The starting design was a 65-residue minibinder against small ribosomal subunit protein bS6, and modelling could not place it on the target with any confidence. All structures and effects are computational: predictions of the interface, not assays, decided each outcome.

Target: MNNYELMVIYTPILSNDEFKAATKNLKKFITDNGGEIVGDNPWGLKSFAYPIDKKTTGLYYVLEFKAAPSFNSKLQIQMSRDESIMRTLLTALDKHAVAYNARKRNGESTNVKSNSLTENTEA

Starting design: GYLEKAKALAAEIREKVKKEKGKFVSEEVSRLYKEYRRNMANAILGNPSYEKYYPPPAELFFPNQ

Co-folded model of the target and the binder:
């Protein structure tokens, strides 16, 4: 069993109910194939820095799960057949990414302002 | 240093993902991400506080702006 993160960007034309149904079906597919859902985060409607499929927004869904490596190809085939999915990324997580996600779920202060690390630190 | 190399790799990944079409990221992008992880791991060995800046892949590949 390996840890994975799946990010899916759905077409923004999905209704709220359609988005919820799509994410529920995706989780069910994973659990039906012996996977374990660790956590999910429906980011919802977000703007892109650049157009994807002629759209400037999409519905983001981020999911962490555990599964056997052999499941990955089944998942990718399933997602390739879903016309409501515009982009997807399936990535194996290392220990640092798992720790980061766990801190965020526990509500621990990991919140140094994102990208604010460019603020000067005078030596 | 390692953090600076990791930031450069992250920028390269974002530019390649921006130009790529299709639902799935390429093997070239996957290779760059593995190199990014290696540099971030080395940066964290030198300064453990850097672990707080090790975002999950979704935030790295598809930044919200």
């Amino acid at each position: 069993m390996n840890n994975y993160e799946l990010m899916v960007i759905y077409t923004p034309i999905l209704s709220n109910d359609e988005f919820k149904a799509a994410t529920k079906n995706l989780k069910k597919f994973i659990t039906d194939n012996g996977g374990e859902i660790v956590g999910d985060n429906p980011w919802g409607l977000k703007s892109f820095a650049y157009p994807i499929d002629k759209k400037t927004t999409g519905l983001y869904y981020v999911l962490e799960f555990k599964a056997a490596p052999s499941f990955n190809s089944k998942l990718q085939i399933q997602m390739s057949r879903d016309e409501s999915i515009m982009r997807t990324l399936l990535t194996a997580l290392d220990k640092h990414a798992v720790a980061y996600n766990a801190r965020k779920r526990n509500g621990e202060s990991t919140n140094v302002k994102s990208n604010s690390l460019t603020e000067n630190t005078e030596a | 240093g390692y953090l600076e190399k990791a930031k450069a790799l992250a920028a390269e990944i974002r530019e390649k993902v921006k130009k790529e079409k299709g639902k799935f990221v390429s093997e070239e992008v996957s290779r760059l991400y593995k190199e990014y992880r290696r540099n971030m791991a080395n940066a964290i060995l030198g300064n453990p506080s850097y672990e707080k800046y090790y975002p999950p892949p979704a935030e790295l590949f598809f930044p919200n702006q």

Each round applied two edits to the best design so far, and these were carried forward only where stated. Residues belong to the binder unless marked as the target's.

## Round 1

A41Q and K52S yielded a binder predicted to be about equivalent to the starting design. In helix 2, Q41 lay against target A97 and Y100, while S52 in helix 3 made no lasting contact.

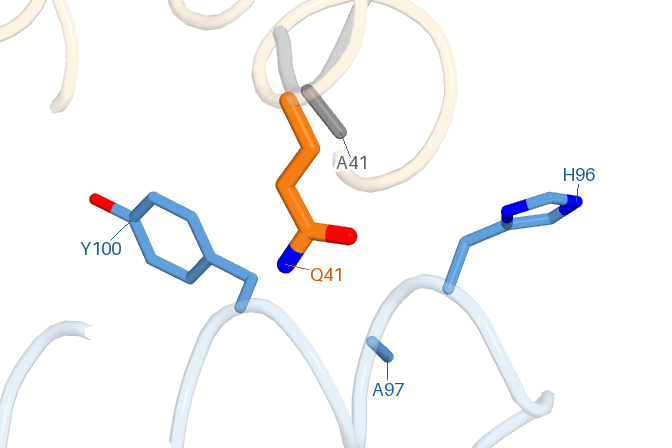
A41Q near target H96, A97 and Y100, with the old side chain gray, the new one orange and target residues blue. Only one of the repeated predictions is pictured each time, with dashes for its possible hydrogen bonds; the discussion ignores those that don't recur across predictions.

## Round 2

The sequence containing G46L and L60I was predicted to bind more tightly, and both edits were kept. L46 in helix 2 only grazed target L117 and T121, and loop residue I60 had no consistent partner, so these contacts did not explain the gain.

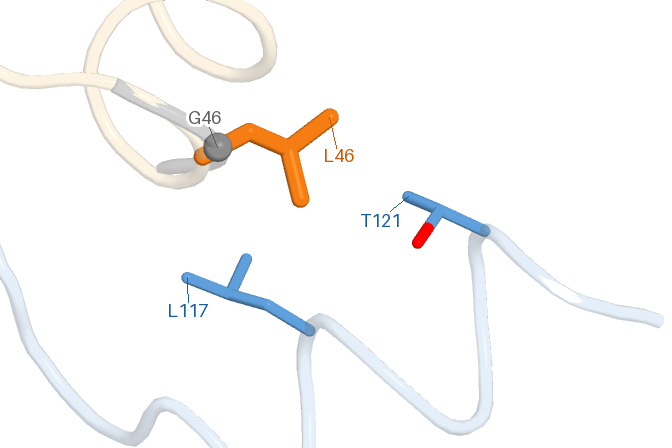
G46L near target L117 and T121.

## Round 3

K23Y and A58M weakened predicted binding. Loop residue K23 had hydrogen-bonded to the backbone of target M79, S80 and D82, and A58 had rested against target K46 and Y60. The variant had no reliable pose. Tyrosine probably could not replace lysine's compact ammonium group, though the bulkier M58 may also have interfered.

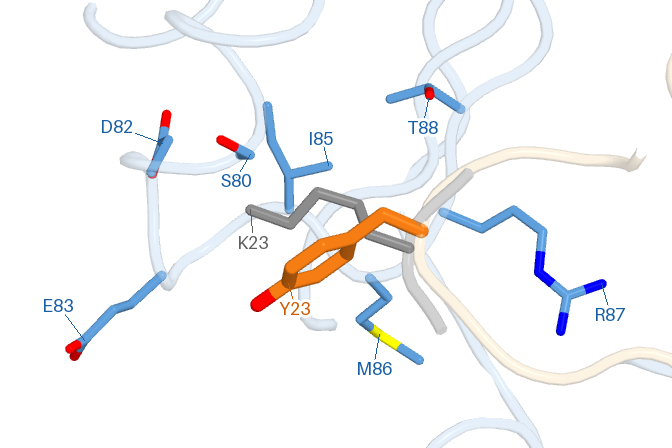
K23Y near target S80, D82, I85 and T88.

## Round 4

Given E20R and R38K, modelled binding dropped. The binder's placement became uncertain, although E20 had only brushed target R87, and R38 target D94. Such faint contacts explained little, but R20 may have been repelled by target R87.

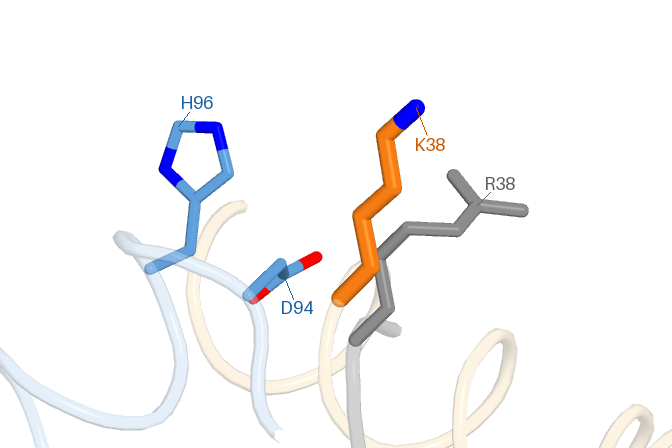
R38K near target D94 and H96.

## Round 5

K23S and R37L yielded a much looser binder in the prediction. No dependable pose remained. R37 in helix 2 had formed a salt bridge with target E5 and a hydrogen bond to target N101. Leucine's side chain could supply neither, and serine was probably too short to reach K23's partners.

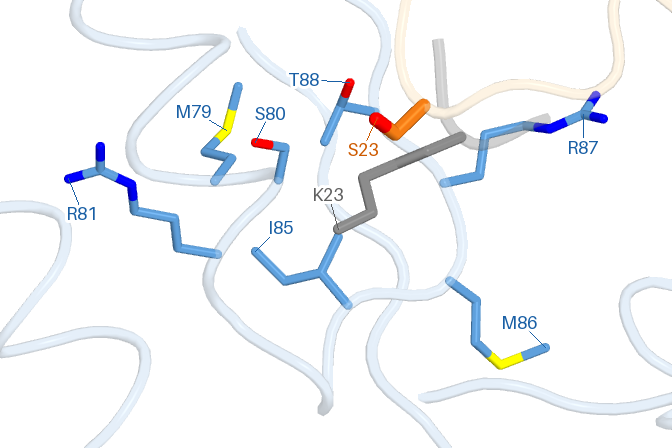
K23S near target M79, S80, I85 and T88.

## Round 6

The sequence containing K23R and L45E was computed to bind more loosely, and it could not be placed reliably. Arginine kept the positive charge, suggesting that lysine's shape also mattered. However, L45E put a charge where leucine had touched target L117, so the cause remained open.

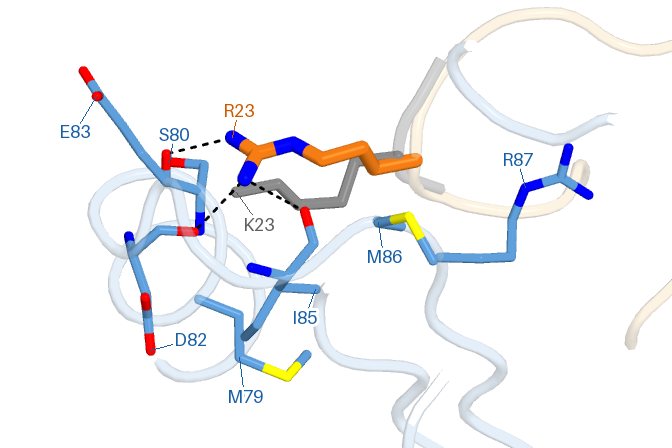
K23R near target M79, S80 and D82.

## Round 7

N42I and F62P greatly improved predicted binding and were carried forward. I42 met target H96, whereas N42 had lacked a stable partner. Loop residue F62 had contacted target I9, F48, Y50, I52 and Y60; P62 kept target F48 and hydrogen-bonded through its backbone to target R87.

The pose shifted, adding backbone hydrogen bonds from V17 and E20 to target R87 while losing that from G22. Proline may have stiffened the loop in a favorable shape, but its share could not be separated from that of I42.

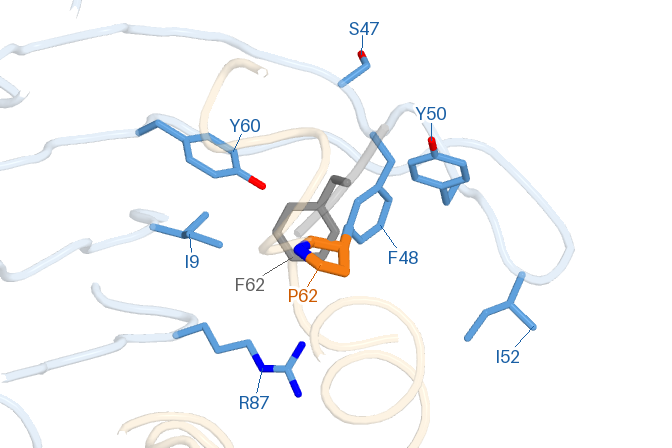
F62P near target F48, Y50 and R87.

## Round 8

With K34G and R37E, predicted binding fell. K34 had contacted target T91 and A92, which glycine hardly reached. E37 replaced the salt bridge to target E5 with a nearby like charge, and Y33 also lost its hydrogen bond to that residue. Repulsion and a more flexible helix were both plausible causes.

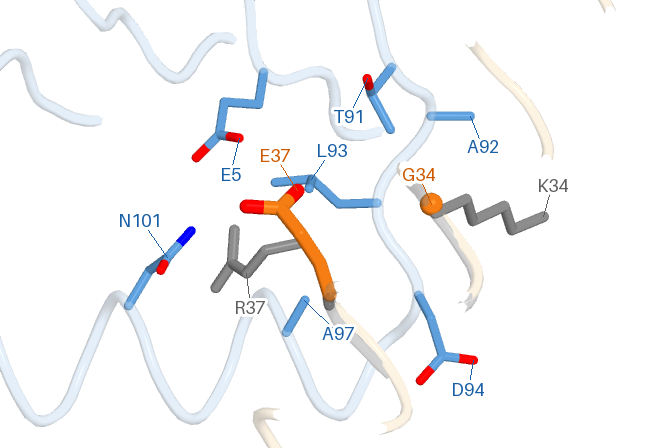
R37E and K34G near target E5, T91, A92 and N101.

## Round 9

K18R and V25I yielded a binder predicted to be tighter, which became the best design so far. I25 retained valine's backbone pairing with target T88 and contact with target L89, and added packing against target R87 and T88. R18 in helix 1 lost lysine's contact with target Y50, which gained a hydrogen bond from the N64 backbone. Either fuller packing or this exchange could have helped.

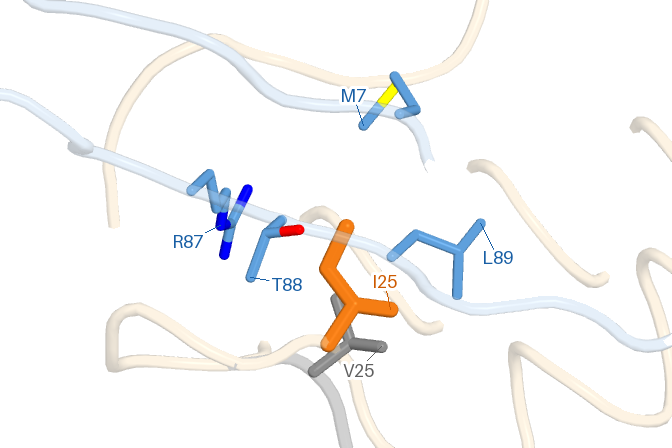
V25I near target R87, T88 and L89.

## Round 10

The sequence containing A41Y and P62F bound far more loosely in the model. Y41 reached beyond target H96 to target A97 and Y100. F62 regained target I9 and I52 but lost proline's backbone hydrogen bond to target R87, and the binder moved. The larger side chains touched more of the target, apparently at the expense of overall fit.

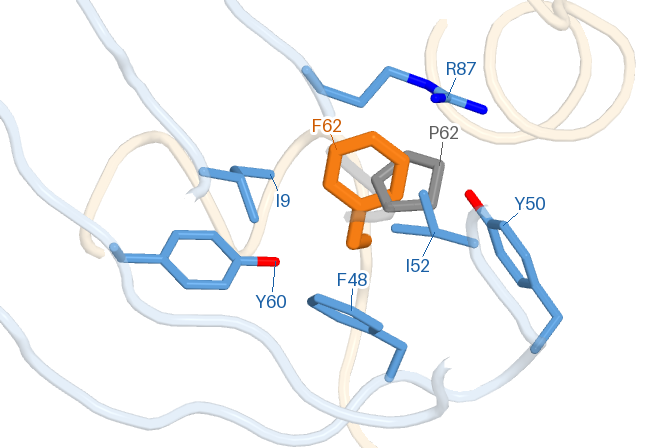
P62F near target I9, F48, Y50 and R87.

## Round 11

L46G and P57G sharply weakened computed binding. P57 had lain against target W43, a typical pairing of proline with an aromatic ring, whereas G57 scarcely touched it. Position 46 had no persistent contact before or after, but glycine there may have destabilized helix 2.

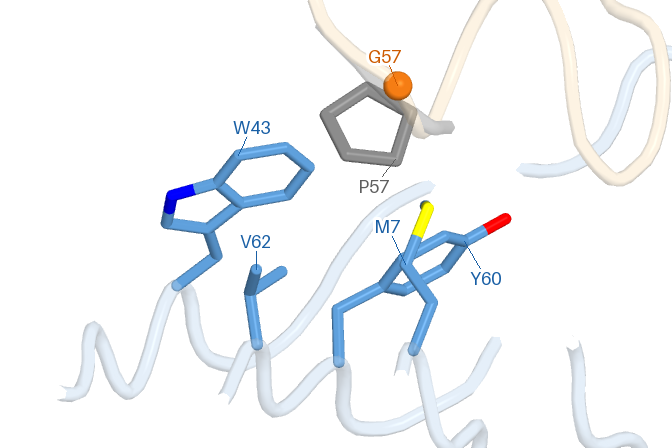
P57G near target M7 and W43.

## Round 12

Given R38M and Q65V, expected binding dropped steeply. M38 still touched target D94 but could not form the salt bridge that R38 made in the best design so far, a likely cost. At the C-terminus, V65 exchanged glancing contacts with target Y50 and R87 for packing against target A49.

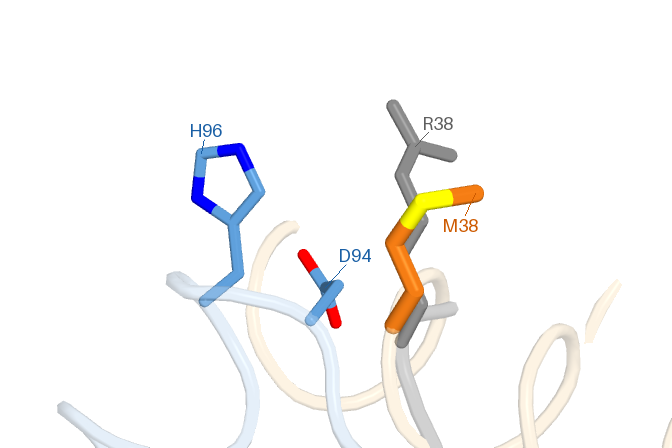
R38M near target D94 and H96.

## Round 13

I25G and A58V yielded a binder predicted to be far looser. G25 lost the backbone pairing with target T88 and most of isoleucine's packing, while V58 kept alanine's partners. The pose shifted, and K23 lost its hydrogen bonds to target M79 and S80, suggesting that I25 had braced the loop.

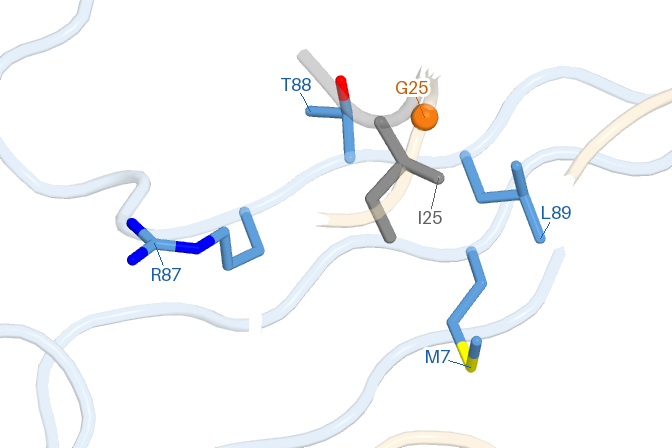
I25G near target R87, T88 and L89.

## Round 14

The sequence containing K7S and A41V was modelled as binding much more loosely. Position 7 in helix 1 made no regular contact in either form. V41 kept target H96 and added target Y100, while R37 lost its packing against target A97. These small changes hardly explained the drop, although both new residues generally favor helices less than those they replaced.

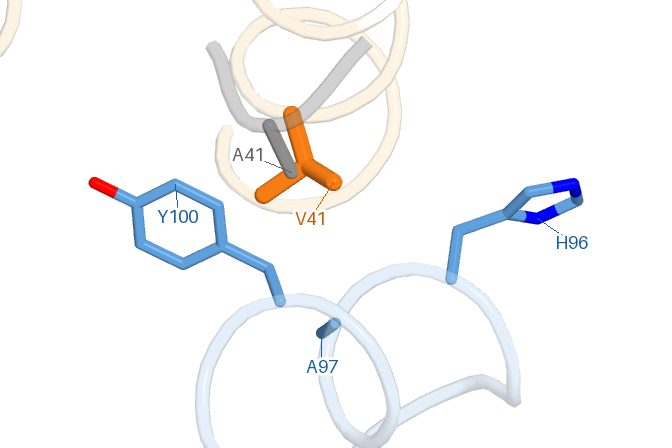
A41V near target H96, A97 and Y100.

## Round 15

K23G and I44M greatly weakened predicted binding. G23 preserved the backbone pairing with target T88 but lost the hydrogen bonds to target M79, S80 and D82. Because M44 still met target Y100, as isoleucine had, the missing lysine side chain was the likelier cause.

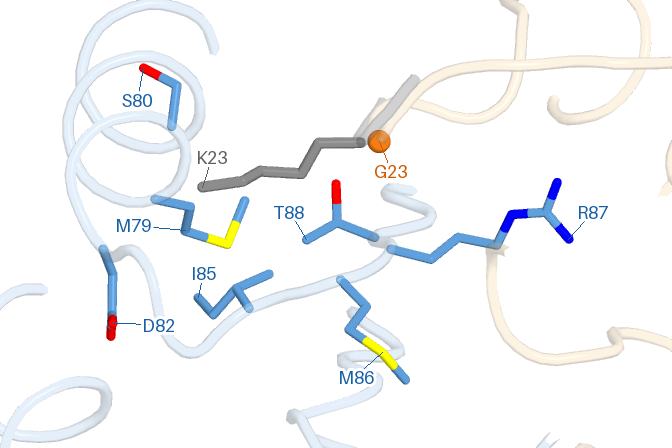
K23G near target M79, S80, D82 and T88.

## Round 16

With L46I and E59N, computed binding fell sharply. Neither new residue held a contact, and of the old pair only E59 had skimmed the target, at F48. Nearby, P63 lost target F48 and N64 its hydrogen bond to target Y50, so the effect may have been indirect.

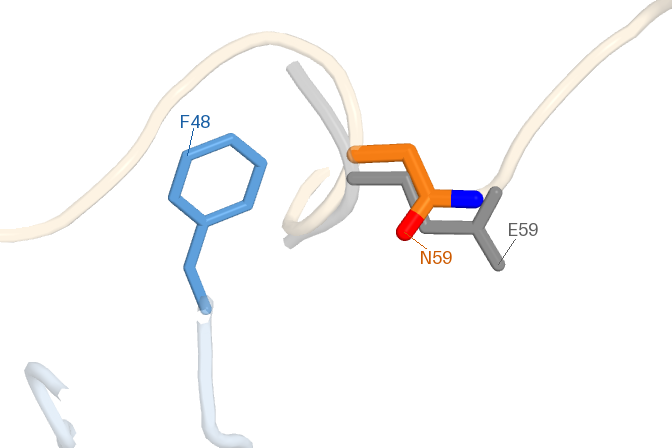
E59N near target F48.

## Round 17

E20Q and Q65D yielded a binder expected to be much looser. Q20 kept the backbone hydrogen bond to target R87, and D65 lost only marginal contacts with target Y50 and R87. Removing a negative charge near that arginine may have mattered, but the contacts gave no clear explanation.

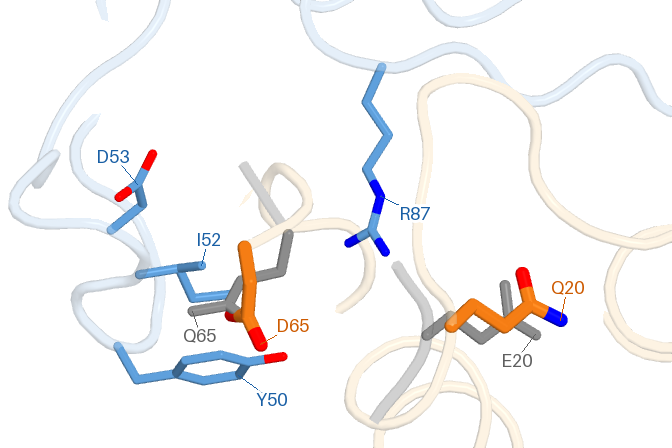
Q65D and E20Q near target Y50, D53 and R87.

## The final design and the target's preferences

The best design overall came from round 9 and carried K18R, V25I, N42I, G46L, L60I and F62P. Its predicted binding was far better than that of the starting design, and its interface was modelled with confidence.

Final design: GYLEKAKALAAEIREKVRKEKGKFISEEVSRLYKEYRRNMAIAILLNPSYEKYYPPPAEIFPPNQ

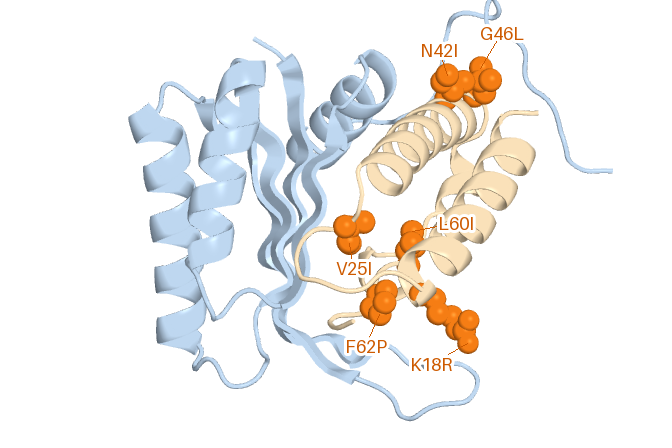
The final complex, with the target pale blue, the binder pale orange and side chains that differ from the start as orange spheres.

The predictions favored a binder that engaged three regions. In the first, a loop paired with the target strand at T88. It was best served by lysine at 23, reaching the backbone of target M79, S80 and D82, and by hydrophobic residues at 24 and 25, here phenylalanine and isoleucine.

In the second, helix 2 presented arginines at 37 and 38 to target E5 and D94. A small alanine at 41 and isoleucines at 42 and 44 covered target H96 and Y100.

In the third, the C-terminal loop laid prolines against aromatic residues: P57 on target W43, and P62 on target F48 and Y50. The backbones of P62, V17 and E20 also held target R87.

The predictions disfavored replacing K23, losing either arginine, introducing glycine at 25, 34 or 57, and placing valine or tyrosine at 41 or phenylalanine at 62. They also favored keeping L46, despite its lack of lasting contact. Because all edits came in pairs, each preference at a single position remained an inference.